# Reshaping a minibinder for a DUF2019 protein

The target was a DUF2019 domain-containing protein from *Butyricimonas virosa*, and the sequence used may be just one domain of it. Its binding site was mostly helical, with aromatic side chains set among charged ones.

Target sequence: MRKIKNVEDALILFESNVDIIHECSKSGNYRKGNRAYDHVETIVKYLLENNAIESLKTFYESSDLYLRLSAAVYLAPLDSENCYKIIKEIMDADEGWASFDAKYTLKEWSKLSDPKVYDRILAK

Starting minibinder, 70 residues: MEEKKKRVEKEFRKAIKRILEKNPDIFVRDLIRLAKIRVSGKIQENGATEKEVMEILARVLKEVGIDPAN

This is the structural model for those sequences.
Amino acid sequence: MRKIKNVEDALILFESNVDIIHECSKSGNYRKGNRAYDHVETIVKYLLENNAIESLKTFYESSDLYLRLSAAVYLAPLDSENCYKIIKEIMDADEGWASFDAKYTLKEWSKLSDPKVYDRILAK
Amino acid sequence: MEEKKKRVEKEFRKAIKRILEKNPDIFVRDLIRLAKIRVSGKIQENGATEKEVMEILARVLKEVGIDPAN
């Protein structure tokens, strides 16, 4: 992945790589999907290091359920109540892999919304 | 049809067992992603539909004590 230039660039890259993950989960191109996942983790680390993780809130109202889910997952440690509501709405939509993933994401909510999640991302 | 589901399901059991043995504290979201990756070849070989894969995966996850939220 190319060097992240700024926060706006990070958001463009986040959306692009989340789209790749979603398409690869449907097509089975696991190597490409895994690289895109690693890129998303790098982007989130960049946002945390630059005190800009809240910029992911721009995706809260995306019509793309998988993008909404991914943003809510990474915002959960600091915006737990809103992220829970968003992920529950995605679960209840019962649409494809986003809703499937949401069901298991909510199963682990206390672990996922723990602030220590950010420490693990920063240590990568 | 039943045979293709059995073959795919067997591969999911193998994959999930191996991943959990290596990383028992893995987030279930990541377990699902990695399992789909390991089984993707068998899914394609047997022509399993997206709905069939979700049903199989949910069943295998339940076998290892992982249930979805309601």

All structures and outcomes here were computed predictions, not measurements. Each trial applied script-chosen mutations to the best design so far. Target residues are labelled as such, and all others belong to the binder.

## Helices 2 and 3 and the flanking loops

In trial 1, L34M+K36R+L57A was compared with the starting design, and its predicted binding was about equal. R36 kept target W97 but lost target S25, while the shortened A57 kept target F100 but lost target W97. Position 34 went from marginal contact to none that persisted. New packing by R29 and L61 may have offset these losses.

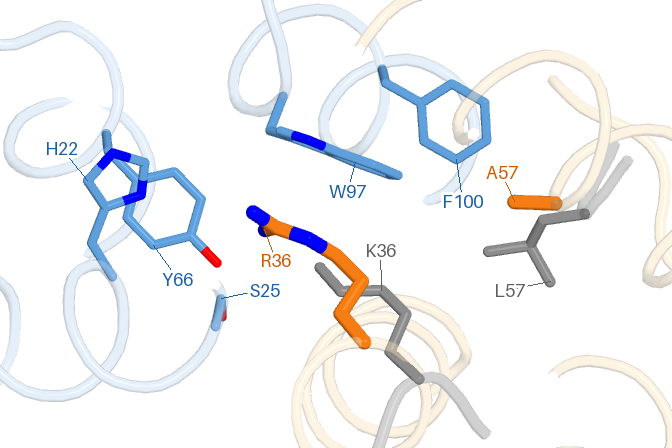
K36R and L57A near target S25, W97 and F100, with old side chains gray, new ones orange and target residues blue. Throughout, dashed lines are the polar contacts of just the one model drawn; the text counts only contacts that most of the models share.

The likely effect of K36T+I37W+L61S, in trial 2, was neither stronger nor weaker predicted binding. Where I37 had met only target Y30, tryptophan also reached target I21, C24, G33 and Y37 and hydrogen-bonded to target S25. The smaller T36 and S61 still touched target W97 and Y104, respectively. In this combination, a wider footprint brought no net gain.

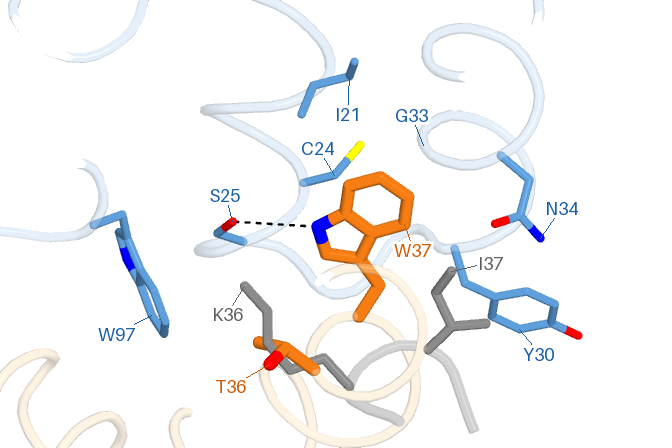
I37W and K36T with target I21, S25, Y30 and W97.

When trial 3 introduced D25A+L61A+I66E, modelled binding declined sharply. L61 and I66 had both rested against target Y104, while D25 only grazed target K111. The variant could not be placed reliably, so its contacts are unknown, but stripping hydrophobic cover from that tyrosine is a plausible cause.

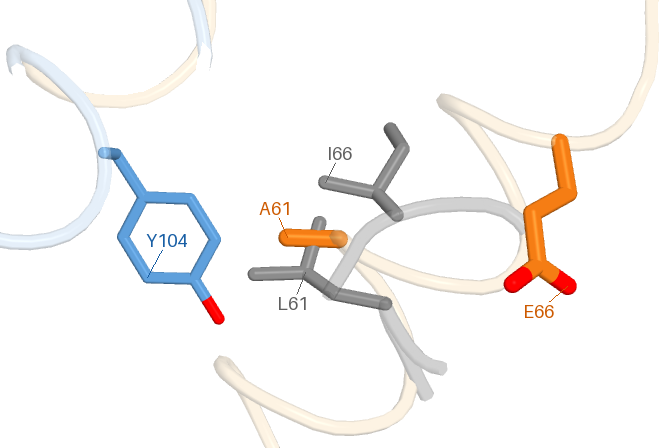
L61A and I66E beside target Y104.

Relative to the starting design, I37S in trial 4 was predicted to favor complex formation, and it was carried forward. Serine kept the contact with target Y30, S40 gained a hydrogen bond to the backbone of target G28, and F27 reached target R120. A smaller side chain may have let helix 2 settle more comfortably.

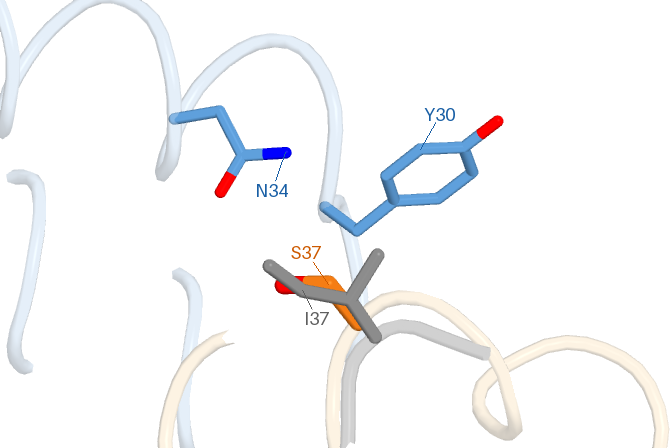
I37S with target Y30 and N34.

Trial 5 set L61Y against this new best, and the computed outcome was negative for binding. The tyrosine, on helix 3, touched target F100 as well as Y104. However, I32 lost target Y104, S37 lost target Y30, and the new S40 hydrogen bond disappeared, suggesting that the bulky ring displaced helix 2.

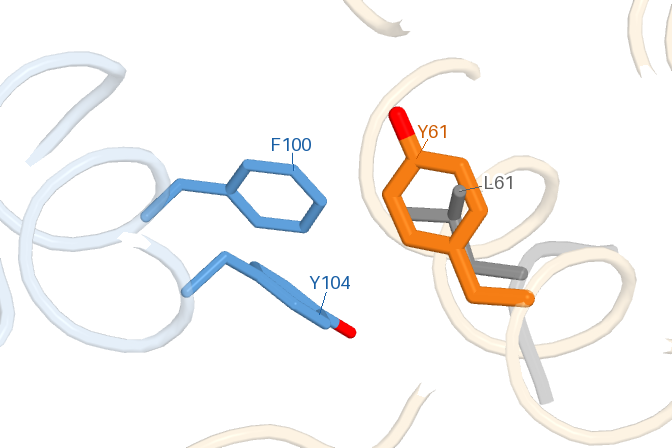
L61Y with target F100 and Y104.

In trial 6, V28N+G41K+M54R was judged better in predicted binding and became the best design so far. N28, on helix 2, preserved valine's contacts with target Y104 and E108 and added a hydrogen bond to the backbone of target Y104, something valine's side chain cannot do. R54 lay against target G96, W97 and F100 as methionine had, while K41 only brushed target R31. R33 gained a salt bridge to target D38, although S40 and E50 lost hydrogen bonds. No single mutation can be given the credit.

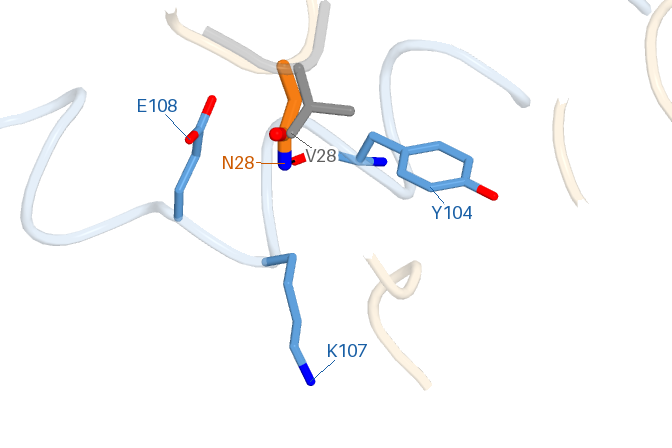
V28N with target Y104, K107 and E108.

## Around the start of helix 2

The expected effect of R29Y, in trial 7, was weaker binding. Tyrosine retained packing against target Y37 and V73 and reached target D101, but gave up arginine's hydrogen bond to target S70. F27 also lost target E108. A flexible, positive side chain may suit this spot near an aspartate better than a rigid ring does.

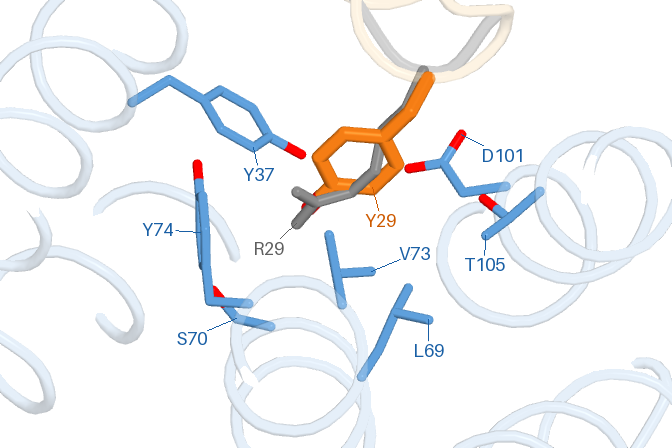
R29Y among target Y37, S70, V73 and D101.

When F27Y was introduced in trial 8, predicted binding held steady. This loop ring kept target K111 and V117 and exchanged target E108 and L112 for target R120, which also formed a salt bridge with D30. Either aromatic side chain seemed acceptable, and phenylalanine stayed.

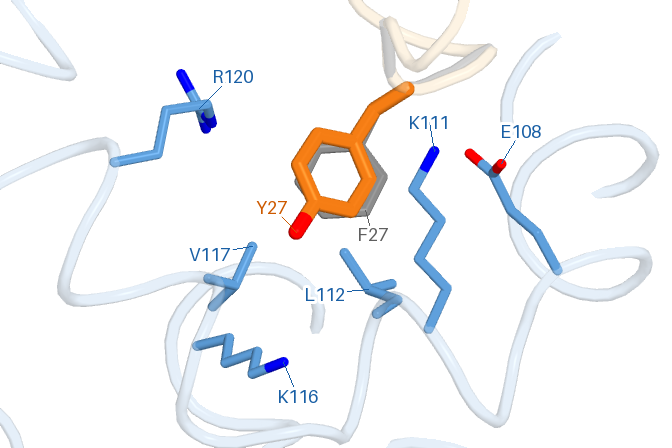
F27Y with target E108, K111, L112, V117 and R120.

## Helix 3 and the loops

Relative to the best design so far, Q44T+R54V+I66M in trial 9 was predicted to strongly disfavor complex formation. V54 no longer reached target G96, and M66 only skimmed target Y104, where isoleucine had packed. Position 44 had no lasting contact either way. R29's hydrogen bond to target S70 and R33's salt bridge also vanished, so poorer packing may have unsettled the wider interface.

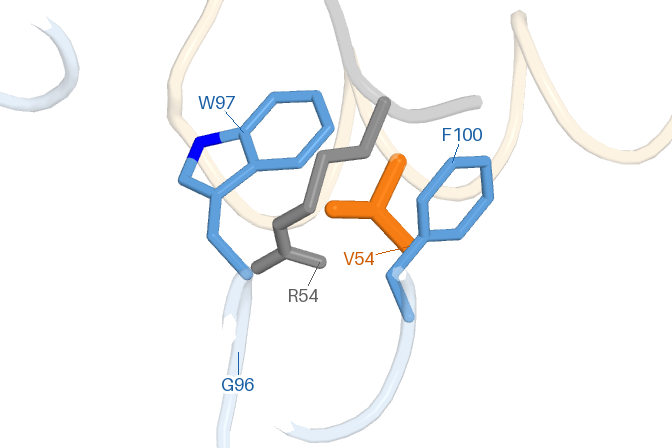
R54V with target G96, W97 and F100.

For D25P, in trial 10, the computed outcome was negative for binding. The loop's backbone hydrogen bond to target K111 disappeared, F27 lost target E108 and V117, and N28 lost its bond to the backbone of target Y104. Proline restricts backbone shape and may have pulled these neighbors out of position.

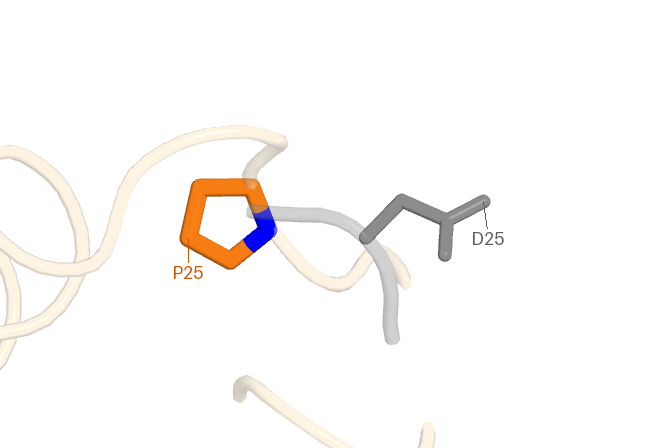
D25P, with the old binder laid onto the new pose and no target residue near enough to draw.

## Charged residues in and before helix 2

The R33H variant of trial 11 was judged equivalent in predicted binding and was not kept. Histidine stayed against target Y37 but replaced arginine's links to target N34 and D38 with a hydrogen bond to target D101. R29 gained a salt bridge to that same aspartate, so one polar network apparently substituted for another.

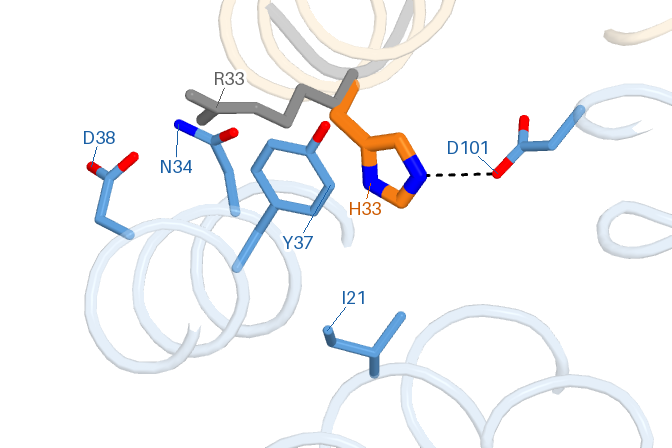
R33H with target N34, Y37, D38 and D101.

The modelled effect of K36M, in trial 12, was weaker binding. Methionine touched target Y30 and W97 just as lysine had, so the local contacts do not explain the result. Farther away, F27 lost target V117, and R29 swapped target Y37 and S70 for target D101 and T105. Lost charge alone is a doubtful explanation, since uncharged threonine was tolerated within trial 2.

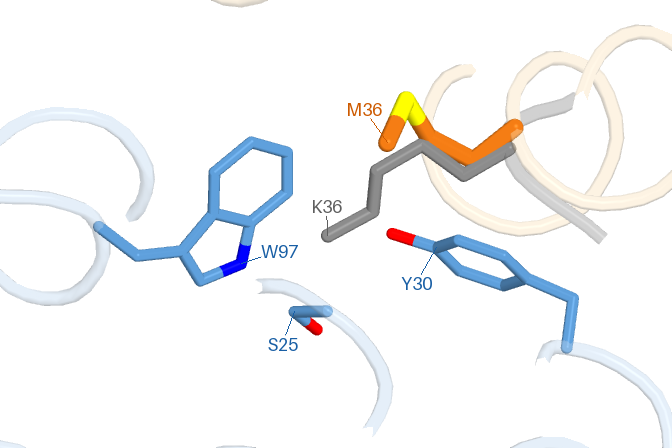
K36M with target S25, Y30 and W97.

When trial 13 introduced D25N, computed binding held steady, and aspartate stayed. The backbone hydrogen bond to target K111 was lost again, this time with neighboring contacts intact. That points to loop shape, more than the missing bond, as the source of proline's penalty.

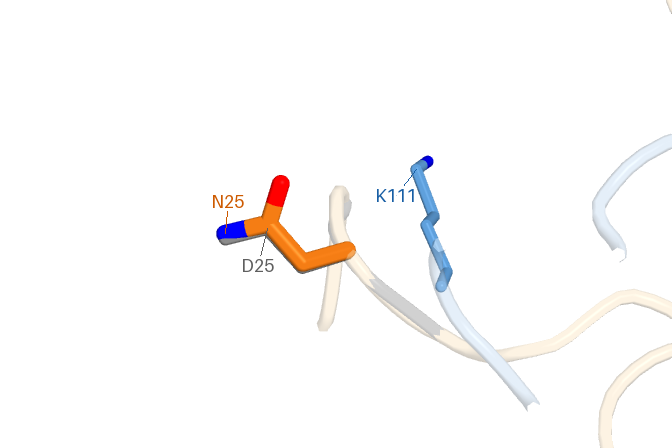
D25N beside target K111.

## Facing target Y30 and W97

In trial 14, I43A+V53I+N70S seemed to leave predicted complex formation unaffected and was not adopted. A43 lost target Y30, I53 met target W97 as valine had, and position 70 remained at the fringe of target M91. R33 lost its salt bridge while R29 gained one to target D101, perhaps an even trade.

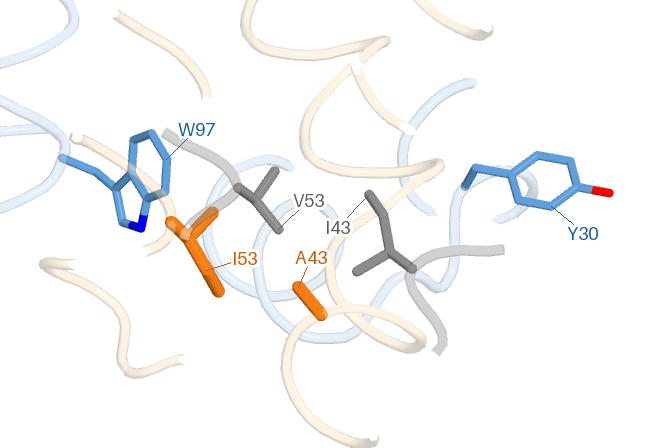
V53I and I43A with target Y30 and W97.

For S37A+I43Y+L57Q, in trial 15, the computed outcome was strongly negative for binding. A37 loosened its contact with target N34, while Y43 kept target Y30. Q57 still met target W97, but both it and L61 lost target F100. A polar amide may fit this aromatic patch poorly, given that alanine at 57 was tolerated within trial 1, though neither change was tested alone.

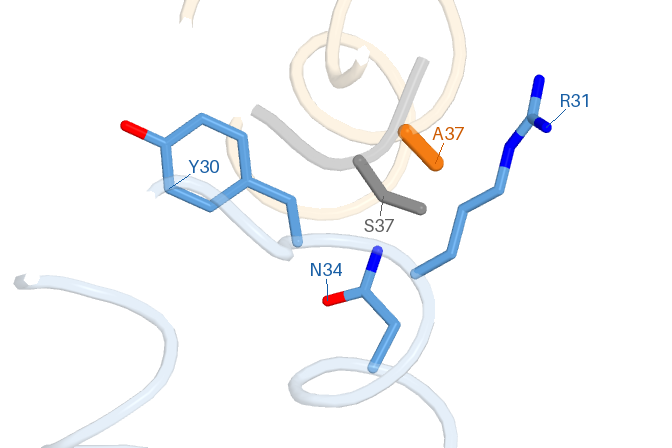
S37A with target Y30, R31 and N34.

In trial 16, S40V+V53A+R54D was judged far worse in predicted binding than the best design so far. Position 40 shifted from target Y30 to target K26 and G28. A53 and D54 both lost target W97, and D54 also lost target G96. Shortening both side chains and reversing one's charge probably left the tryptophan poorly covered, though the individual effects cannot be separated.

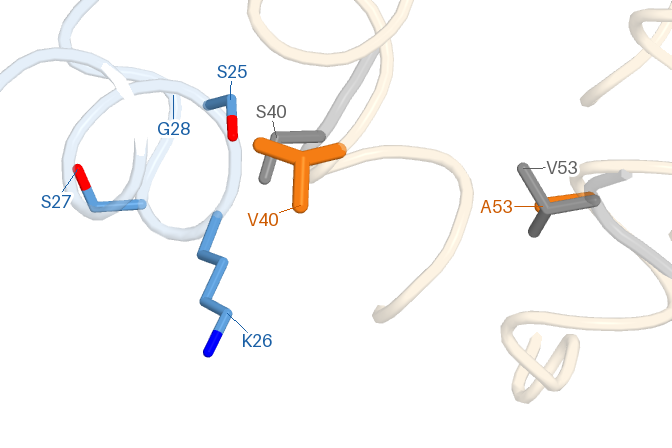
S40V and V53A, with the old binder laid onto the new pose and target S25, K26, S27 and G28 drawn.

## The whole interface

The best design overall carried V28N+I37S+G41K+M54R, from trials 4 and 6. Its interface was modelled with confidence, and its predicted binding was far better than the starting design's.

Final sequence: MEEKKKRVEKEFRKAIKRILEKNPDIFNRDLIRLAKSRVSKKIQENGATEKEVREILARVLKEVGIDPAN

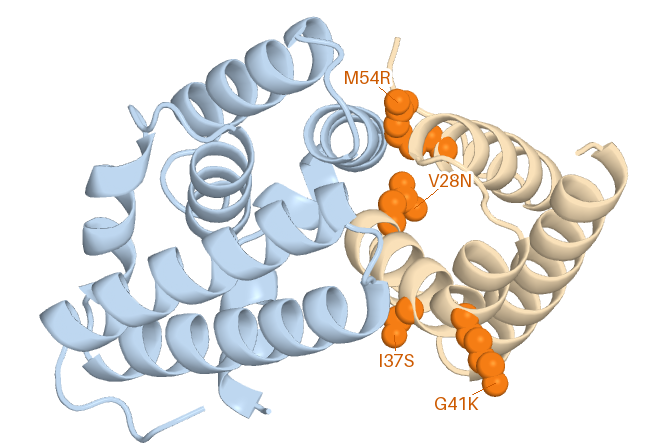
The final complex, with the target pale blue, the binder pale orange and side chains that differ from the start shown as orange spheres.

The predictions favor a binder that covers target W97, F100 and Y104, using nonpolar side chains at 32, 53, 57, 61 and 66 and a long one, such as arginine or methionine, at 54. Along helix 2 and its preceding loop, they favor an aromatic ring at 27, arginine at 29, a hydrogen-bonding side chain at 33, lysine over methionine at 36 and serine over isoleucine at 37. Asparagine at 28, which bonded to the target backbone, was favored together with K41 and R54.

They disfavor proline at 25 and tyrosine at 29 or 61. The largest predicted losses all came from combinations that put shorter, more polar or differently shaped side chains against target W97, F100 or Y104, making that packing the first thing to protect.